# Reading a nanobody's interface with a PqqD family protein

The target was a PqqD family protein from the TACK group of archaea. Its binding site ran across several strands, their acidic connecting loops and a neighboring helical patch.

Target sequence: MESGEVPGPRWNEVYRKKGVEVGVDKGDFIIAVDEERAYALAPAVYYVWSMCDGETSIGKIVENIAQNIEEEIDINTLYNAVVDIIDKLVEVSLLEKVS

Starting nanobody: EVQLVESGGGLVQPGGSLRLSCAASGRTSNIAILAWYRQAPGKGRELVAGISREGSTNYADSVKGRFTISRDNAKNTLYLQMNSLRPEDTAVYYCVAFVRRGPFGEFNIHLQTLYWGQGTLVTVSS

Here is the predicted structure of the unmutated complex.
Amino acid sequence: MESGEVPGPRWNEVYRKKGVEVGVDKGDFIIAVDEERAYALAPAVYYVWSMCDGETSIGKIVENIAQNIEEEIDINTLYNAVVDIIDKLVEVSLLEKVS
Amino acid sequence: EVQLVESGGGLVQPGGSLRLSCAASGRTSNIAILAWYRQAPGKGRELVAGISREGSTNYADSVKGRFTISRDNAKNTLYLQMNSLRPEDTAVYYCVAFVRRGPFGEFNIHLQTLYWGQGTLVTVSS
């Protein structure tokens, strides 16, 4: 990646997690959205959710994941995967975009 | 689909103990988590403790070291041992089942539905 370029336009977006951690079942993390719904998140999804603290940008999440993977990974592919995870978590009310 | 009946609530002095029970019946095979929630007067419902079918536990910070959640999978019964009770523990305590819904989903995000018992009142007062 060339200096000064980022993988996409949402690199600097920031999200904040919502919900209450209830426990773990069969390796999935159970997060309650409200009194009627909860979601079981696979570990990779949970990791992204847990990093969304209202201050950490998508870009910082992507860089953190890339630094901790033993395998070499295409940063553009990782960025797109993180964006997709974030969009799904917003859809189910487990993340909100920070204004 | 799942019915939950709590028992064991009552009046107790500060520093005392109570043991709550919850009998689960109906379609219990898909219960992922059994949990205790509570609702203090004028407040919303909050998680107290949860336990997976494998026995992994989670506790709210306010009750750690004082409350113990357990379950008997053969009897489909959930327990909450409450020790060193304080006036702020006064609440209606609810048994809650988190039940997996639908097939294993895309994106590794799977809906769970919450089923609630009727509640049992715990009053901690001198």

Structures and outcomes alike came from computing and comparing interfaces, with nothing measured. Each variant was built on and compared with the reference, the best design up to that point. Numbering is sequential along each chain and follows no antibody scheme.

Of the nanobody's binding loops, CDR1 and CDR2 lay near target residues 21 to 26, while CDR3 paired with the strand around target Ala40 and reached the helices.

## CDR1 and the CDR3 strand

The binder with A32N was predicted to match the reference. In CDR1, asparagine rested against target Asp25 just as alanine had, and its amide gained no hydrogen bond to the target. Alanine stayed.

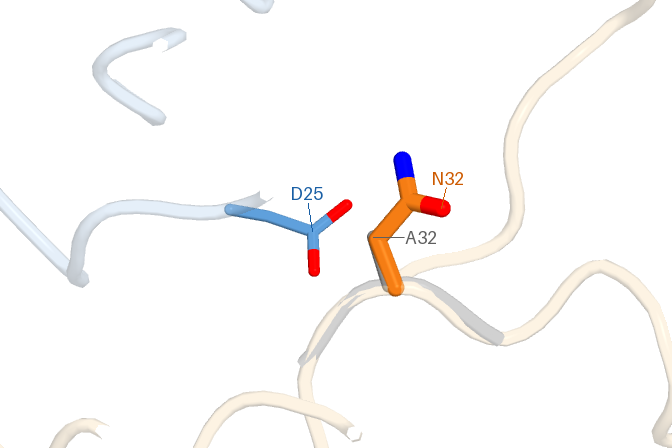
A32N beside target Asp25, with the old side chain gray, the new one orange and target residues blue. Only one of the repeated predictions is pictured each time, with dashes for its possible hydrogen bonds; the description keeps to bonds found in a majority of the models.

What F107Y produced in the model was essentially unaltered binding. Binder Phe107 had lain against target Asp84, Ile85 and Lys88, whereas the more polar tyrosine found no lasting contact. Binder Glu106 moved against Lys88, perhaps compensating, and the mutation was not kept.

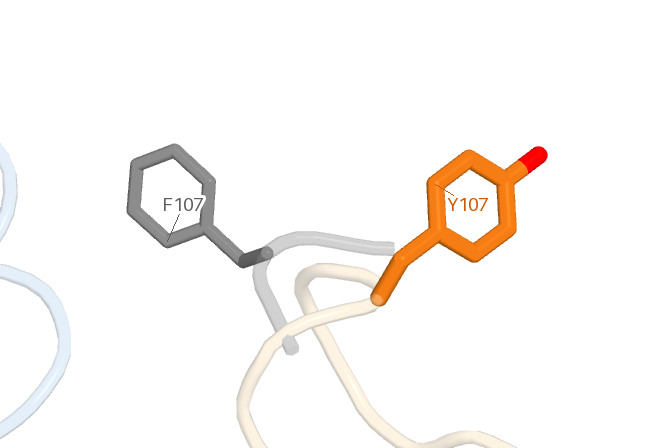
F107Y, with the old binder laid onto the new pose and no target residue near enough to draw.

The N108D variant's predicted engagement with the target remained steady. Aspartate preserved this CDR3 position's main-chain hydrogen bond to target Ala42 but lost asparagine's packing there, suggesting that the packing was worth little. The starting design remained the reference.

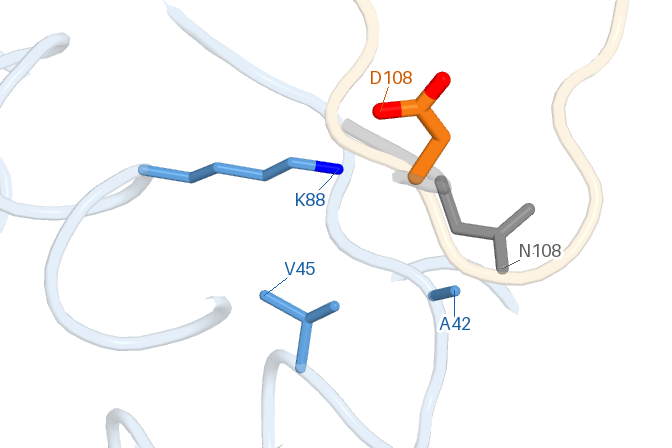
N108D with target Ala42, Val45 and Lys88.

Engineered into the reference together, R100A, F107Y, Q112Y and L114Y greatly loosened predicted binding. Binder Gln112 and Leu114 had fitted against the target around Ala38, while Arg100 only grazed target Asp28 and Ala40. Bulky rings may have crowded the paired strands, but the variant could not be placed reliably on the target, and no single mutation could be blamed. All were dropped.

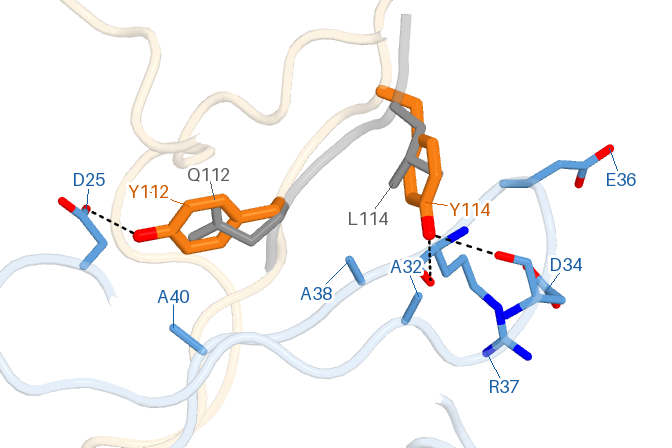
L114Y and Q112Y with target residues including Glu36, Arg37, Ala38 and Ala40.

For the N108G variant, modelled binding improved. The main-chain bond to target Ala42 survived without a side chain, and binder Gln112 gained packing against target Ala40. Glycine can adopt backbone angles that strain other residues, which may have helped CDR3 settle along the strand. This became the reference.

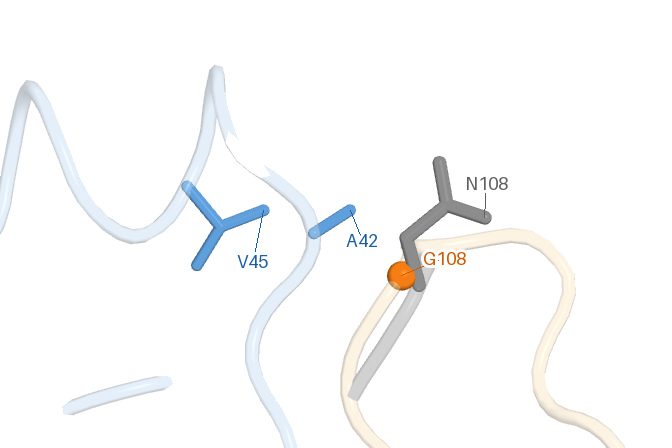
N108G with target Ala42 and Val45.

At the same position, G108S weakened predicted affinity. Serine still bonded to target Ala42 through its backbone, but neighboring binder Phe107 lost contact with target Asp84. With asparagine, aspartate and serine all making the same bond, glycine's advantage plausibly lay in its flexibility or small size. Gly108 stayed.

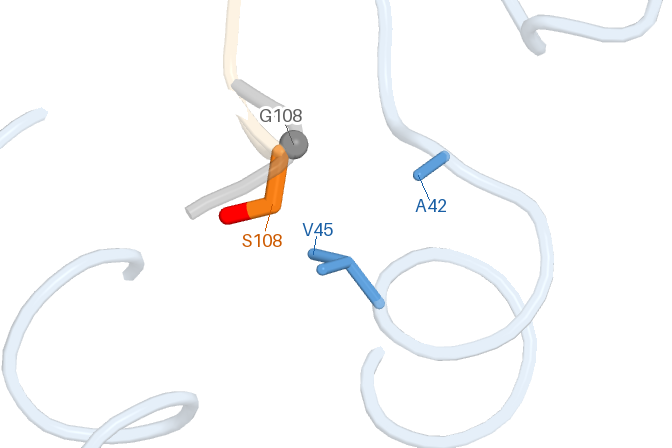
G108S with target Ala42 and Val45.

## The charged edges and the strands between them

The binder with G105D was computed to perform about as well as the reference. Where CDR3's Gly105 had made no stable contact, aspartate formed a salt bridge with target Lys88. Packing was lost between binder Ile109 and target Leu89, and between binder Gln112 and target Ala40, possibly cancelling the gain. The reference was unchanged.

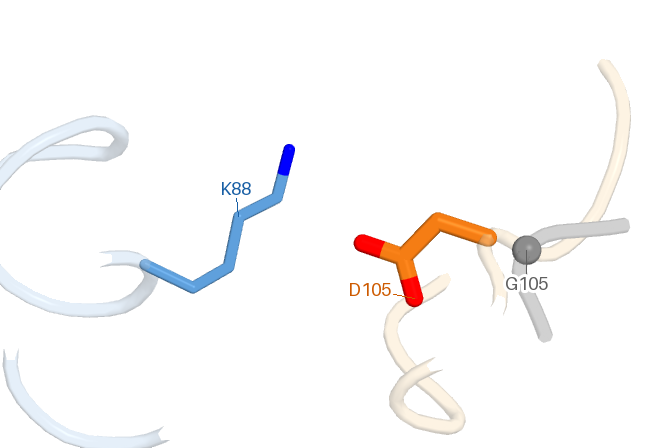
G105D with target Lys88.

L114M produced much the same predicted binding. Late in CDR3, methionine covered target Glu35, Glu36 and Ala38 as leucine had, but gave up contact with Arg37 and the backbone bond to Glu36. Elsewhere, a salt bridge from binder Arg45 to target Glu35 disappeared as one from binder Glu106 to target Lys88 formed. This apparently even trade was not adopted.

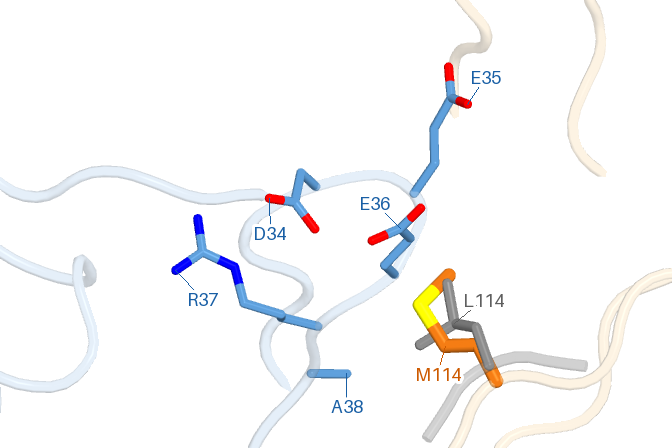
L114M with target Asp34 through Ala38.

With S52N, H110Q, Q112N and L114M combined, predicted engagement intensified. In CDR2, Ser52 had merely brushed target Val24, whereas asparagine hydrogen-bonded to its backbone. Binder positions 110 and 112 kept their main-chain bonds to target Ala40 and Ala38, and Met114 sat as it had when tried alone.

Binder Arg100 also gained a bond to the backbone of target Asp25 and, along with Phe104, settled against target Asp28. Binder Glu54 no longer sat near the like-charged Asp25. A better fit around this acidic stretch may explain the gain, though no mutation could be credited individually. All four entered the reference.

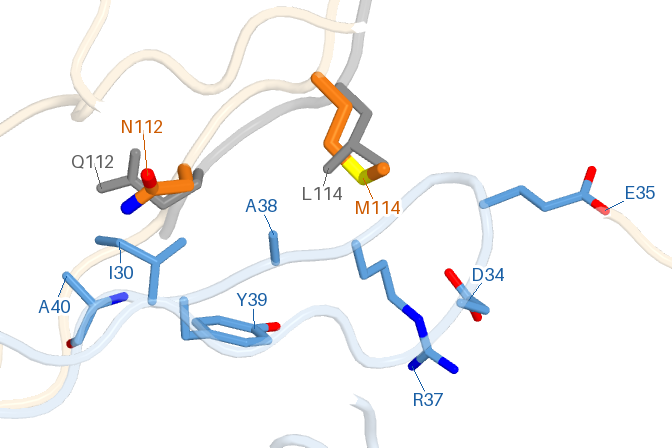
Q112N and L114M with target residues including Ile30, Glu35, Ala38 and Tyr39.

Introduced into this reference, A32Y sharply loosened modelled binding. The tyrosine touched target Ile30 as well as Asp25, while binder Arg53 lost its salt bridge to Asp25. The ring was probably too bulky for this spot and disturbed the surrounding loops, so alanine was retained.

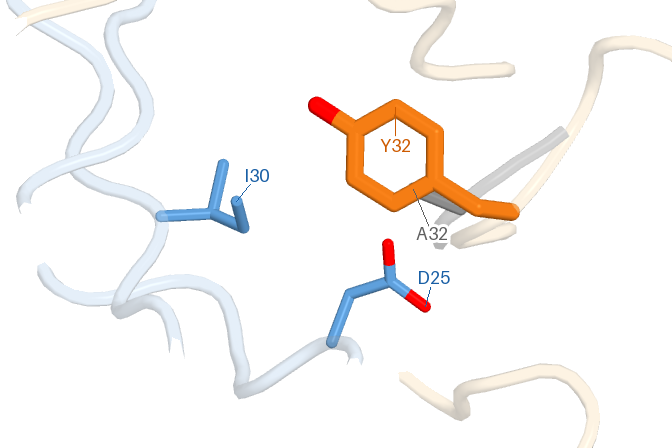
A32Y with target Asp25 and Ile30.

For the variant carrying N52S, N58Y, Q110L and L111K, predicted binding deteriorated. The CDR2 asparagines had hydrogen-bonded to the target backbone at Val24 and Glu21, and their replacements only skimmed the surface. Binder Leu110 kept the bond to target Ala40 and Lys111 the contact with target Tyr39, although binder Asn112 lost some packing. The missing CDR2 bonds were a plausible but unisolated cause, and the set was discarded.

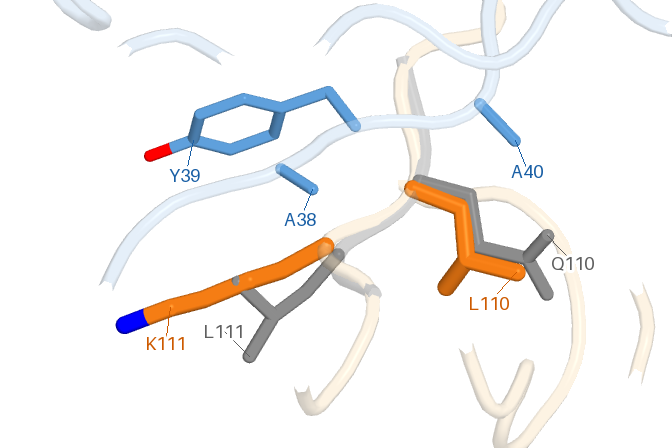
Q110L and L111K with target Ala38, Tyr39 and Ala40.

G105D, tried again on the current reference, improved predicted affinity and was carried forward. Aspartate once more gave an idle position a salt bridge to target Lys88, this time without any contacts lost elsewhere. The intervening mutations may have let CDR3 reach the lysine without sacrificing packing, so the same charge pair counted for more.

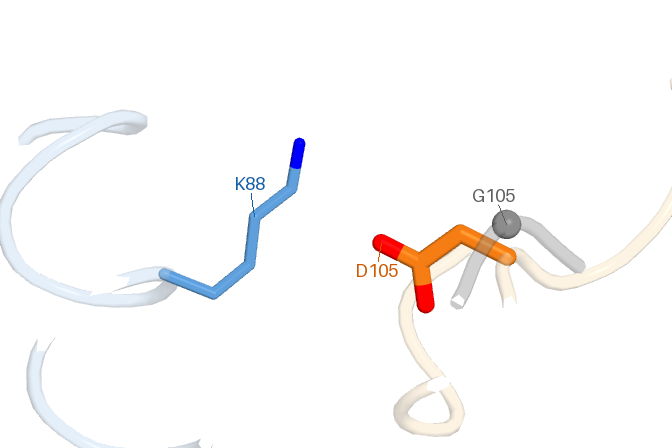
G105D beside target Lys88.

The binder with G50V, N58M, D105E and Q110S was predicted to fall far short of the reference. In CDR2, Val50 and Met58 both pressed against target Val22, but the hydrogen bond to target Glu21 vanished. Binder Glu105, equally charged but longer than aspartate, lost the bridge to target Lys88, while Ser110 kept its backbone bond. The added hydrophobic contact apparently did not offset the losses, and none of these mutations was kept.

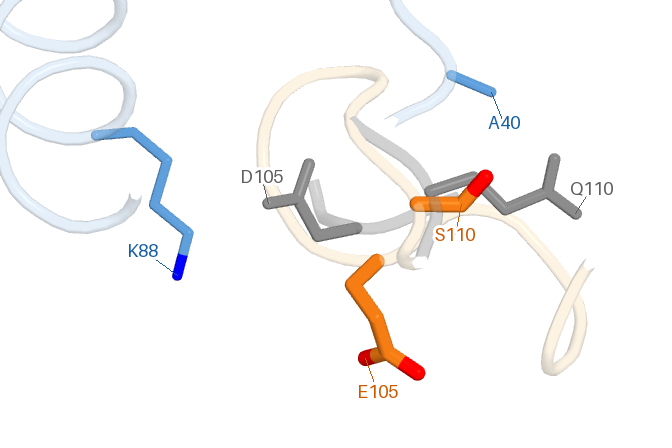
Q110S and D105E with target Ala40 and Lys88.

What R100N, F104Y, Q110Y and N112H produced together was much weaker computed binding. Binder Arg100 had formed salt bridges with target Asp25 and Asp28, and the short, neutral asparagine held neither. Binder Tyr104 lost most of phenylalanine's contact, and His112 no longer touched target Tyr39. Binder Tyr110 did hydrogen-bond to target Asp28, but the group was rejected, with the lost positive charge one likely contributor.

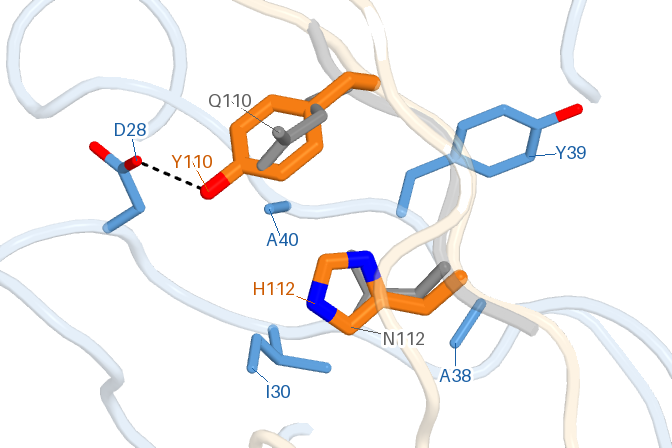
N112H and Q110Y with target Asp28, Ile30, Ala38, Tyr39 and Ala40.

## The hydrophobic patch by the helices

The I109L variant's modelled engagement held steady. Binder Ile109 had nestled among target Tyr39, Leu41, Val45, Lys88 and Leu89, and leucine exchanged Leu41 for Val92. The patch seemed to accept either shape of a similarly sized hydrophobic side chain. Isoleucine stayed.

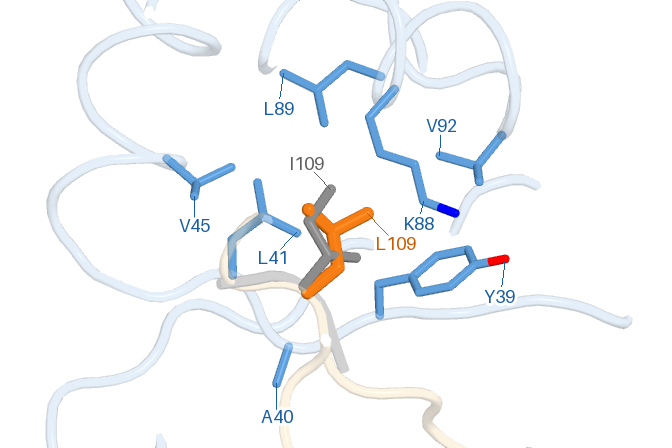
I109L with target residues including Tyr39, Leu41, Val45, Leu89 and Val92.

## Around target Asp25

Placed in the reference on its own, R100Y loosened predicted binding. Tyrosine could hydrogen-bond to target Asp25, but it lost arginine's salt bridges to that residue and Asp28, along with the packing against Asp28. This suggested that the neighboring carboxylates were better served by a long, positive side chain, and Arg100 was retained.

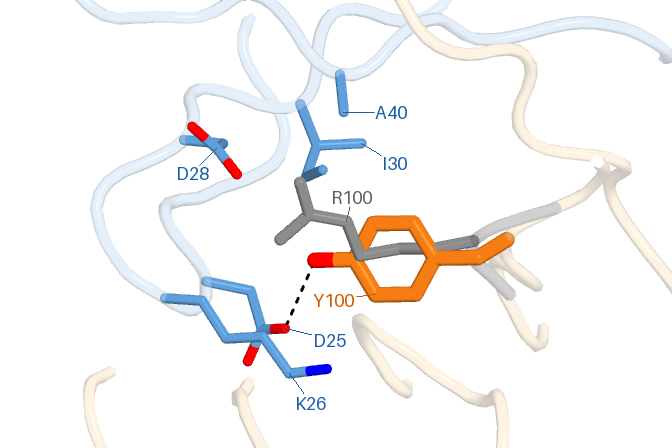
R100Y with target Asp25, Lys26, Asp28, Ile30 and Ala40.

For the R53Y variant, binding was expected to persist largely unchanged. CDR2's Arg53 had paired with target Asp25 but also sat near the positive target Lys26, and tyrosine engaged neither. Losing an attraction and a repulsion together may have evened out. The reference kept arginine.

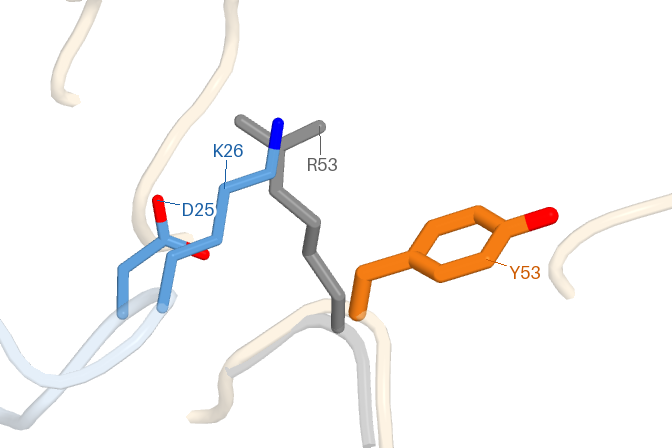
R53Y with target Asp25 and Lys26.

A32I left predicted affinity about where it was and was not adopted. Like tyrosine at this CDR1 position, isoleucine added target Ile30 to the existing contact with Asp25. Touching Ile30 was therefore unlikely to explain tyrosine's penalty, which more plausibly came from its large, rigid ring.

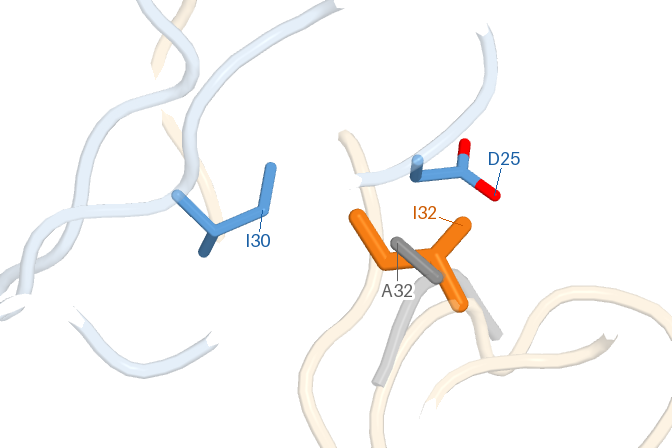
A32I with target Asp25 and Ile30.

## The whole interface

The best design carried S52N, G105D, N108G, H110Q, Q112N and L114M. It was predicted to bind far better than the start, with a confidently modelled interface.

Final sequence: EVQLVESGGGLVQPGGSLRLSCAASGRTSNIAILAWYRQAPGKGRELVAGINREGSTNYADSVKGRFTISRDNAKNTLYLQMNSLRPEDTAVYYCVAFVRRGPFDEFGIQLNTMYWGQGTLVTVSS

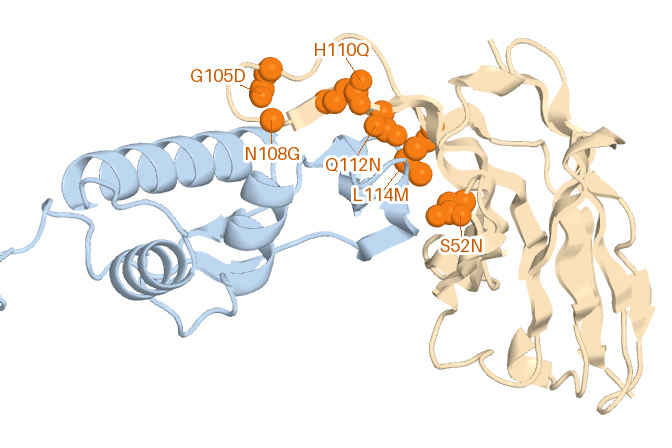
The final complex, with the target pale blue, the binder pale orange and side chains that differ from the start shown as orange spheres.

The predictions favored a CDR3 whose backbone paired with target Ala42, Ala40 and Ala38 through binder positions 108, 110 and 112, with glycine preferred at 108. Binder position 109 suited isoleucine or leucine. Binder Ile33 and Phe98 covered target Val22 and Ile30, and framework Arg45 and Trp116 held target Glu35, though none of these four was varied.

Around that core, the models preferred well-placed polar groups on the binder: arginine at 100 for target Asp25 and Asp28, and aspartate at 105 for target Lys88, provided nearby packing survived. Asparagines at binder positions 52 and 58 bonded to the target backbone, although their support came only from combined mutations.

The binder changes to avoid, by these predictions, were tyrosine at 32, a side chain at 108 and loss of the charge at 100. Less certainly, the models also disfavored large rings at 112 and 114, and trading CDR2's hydrogen bonds for hydrophobic bulk.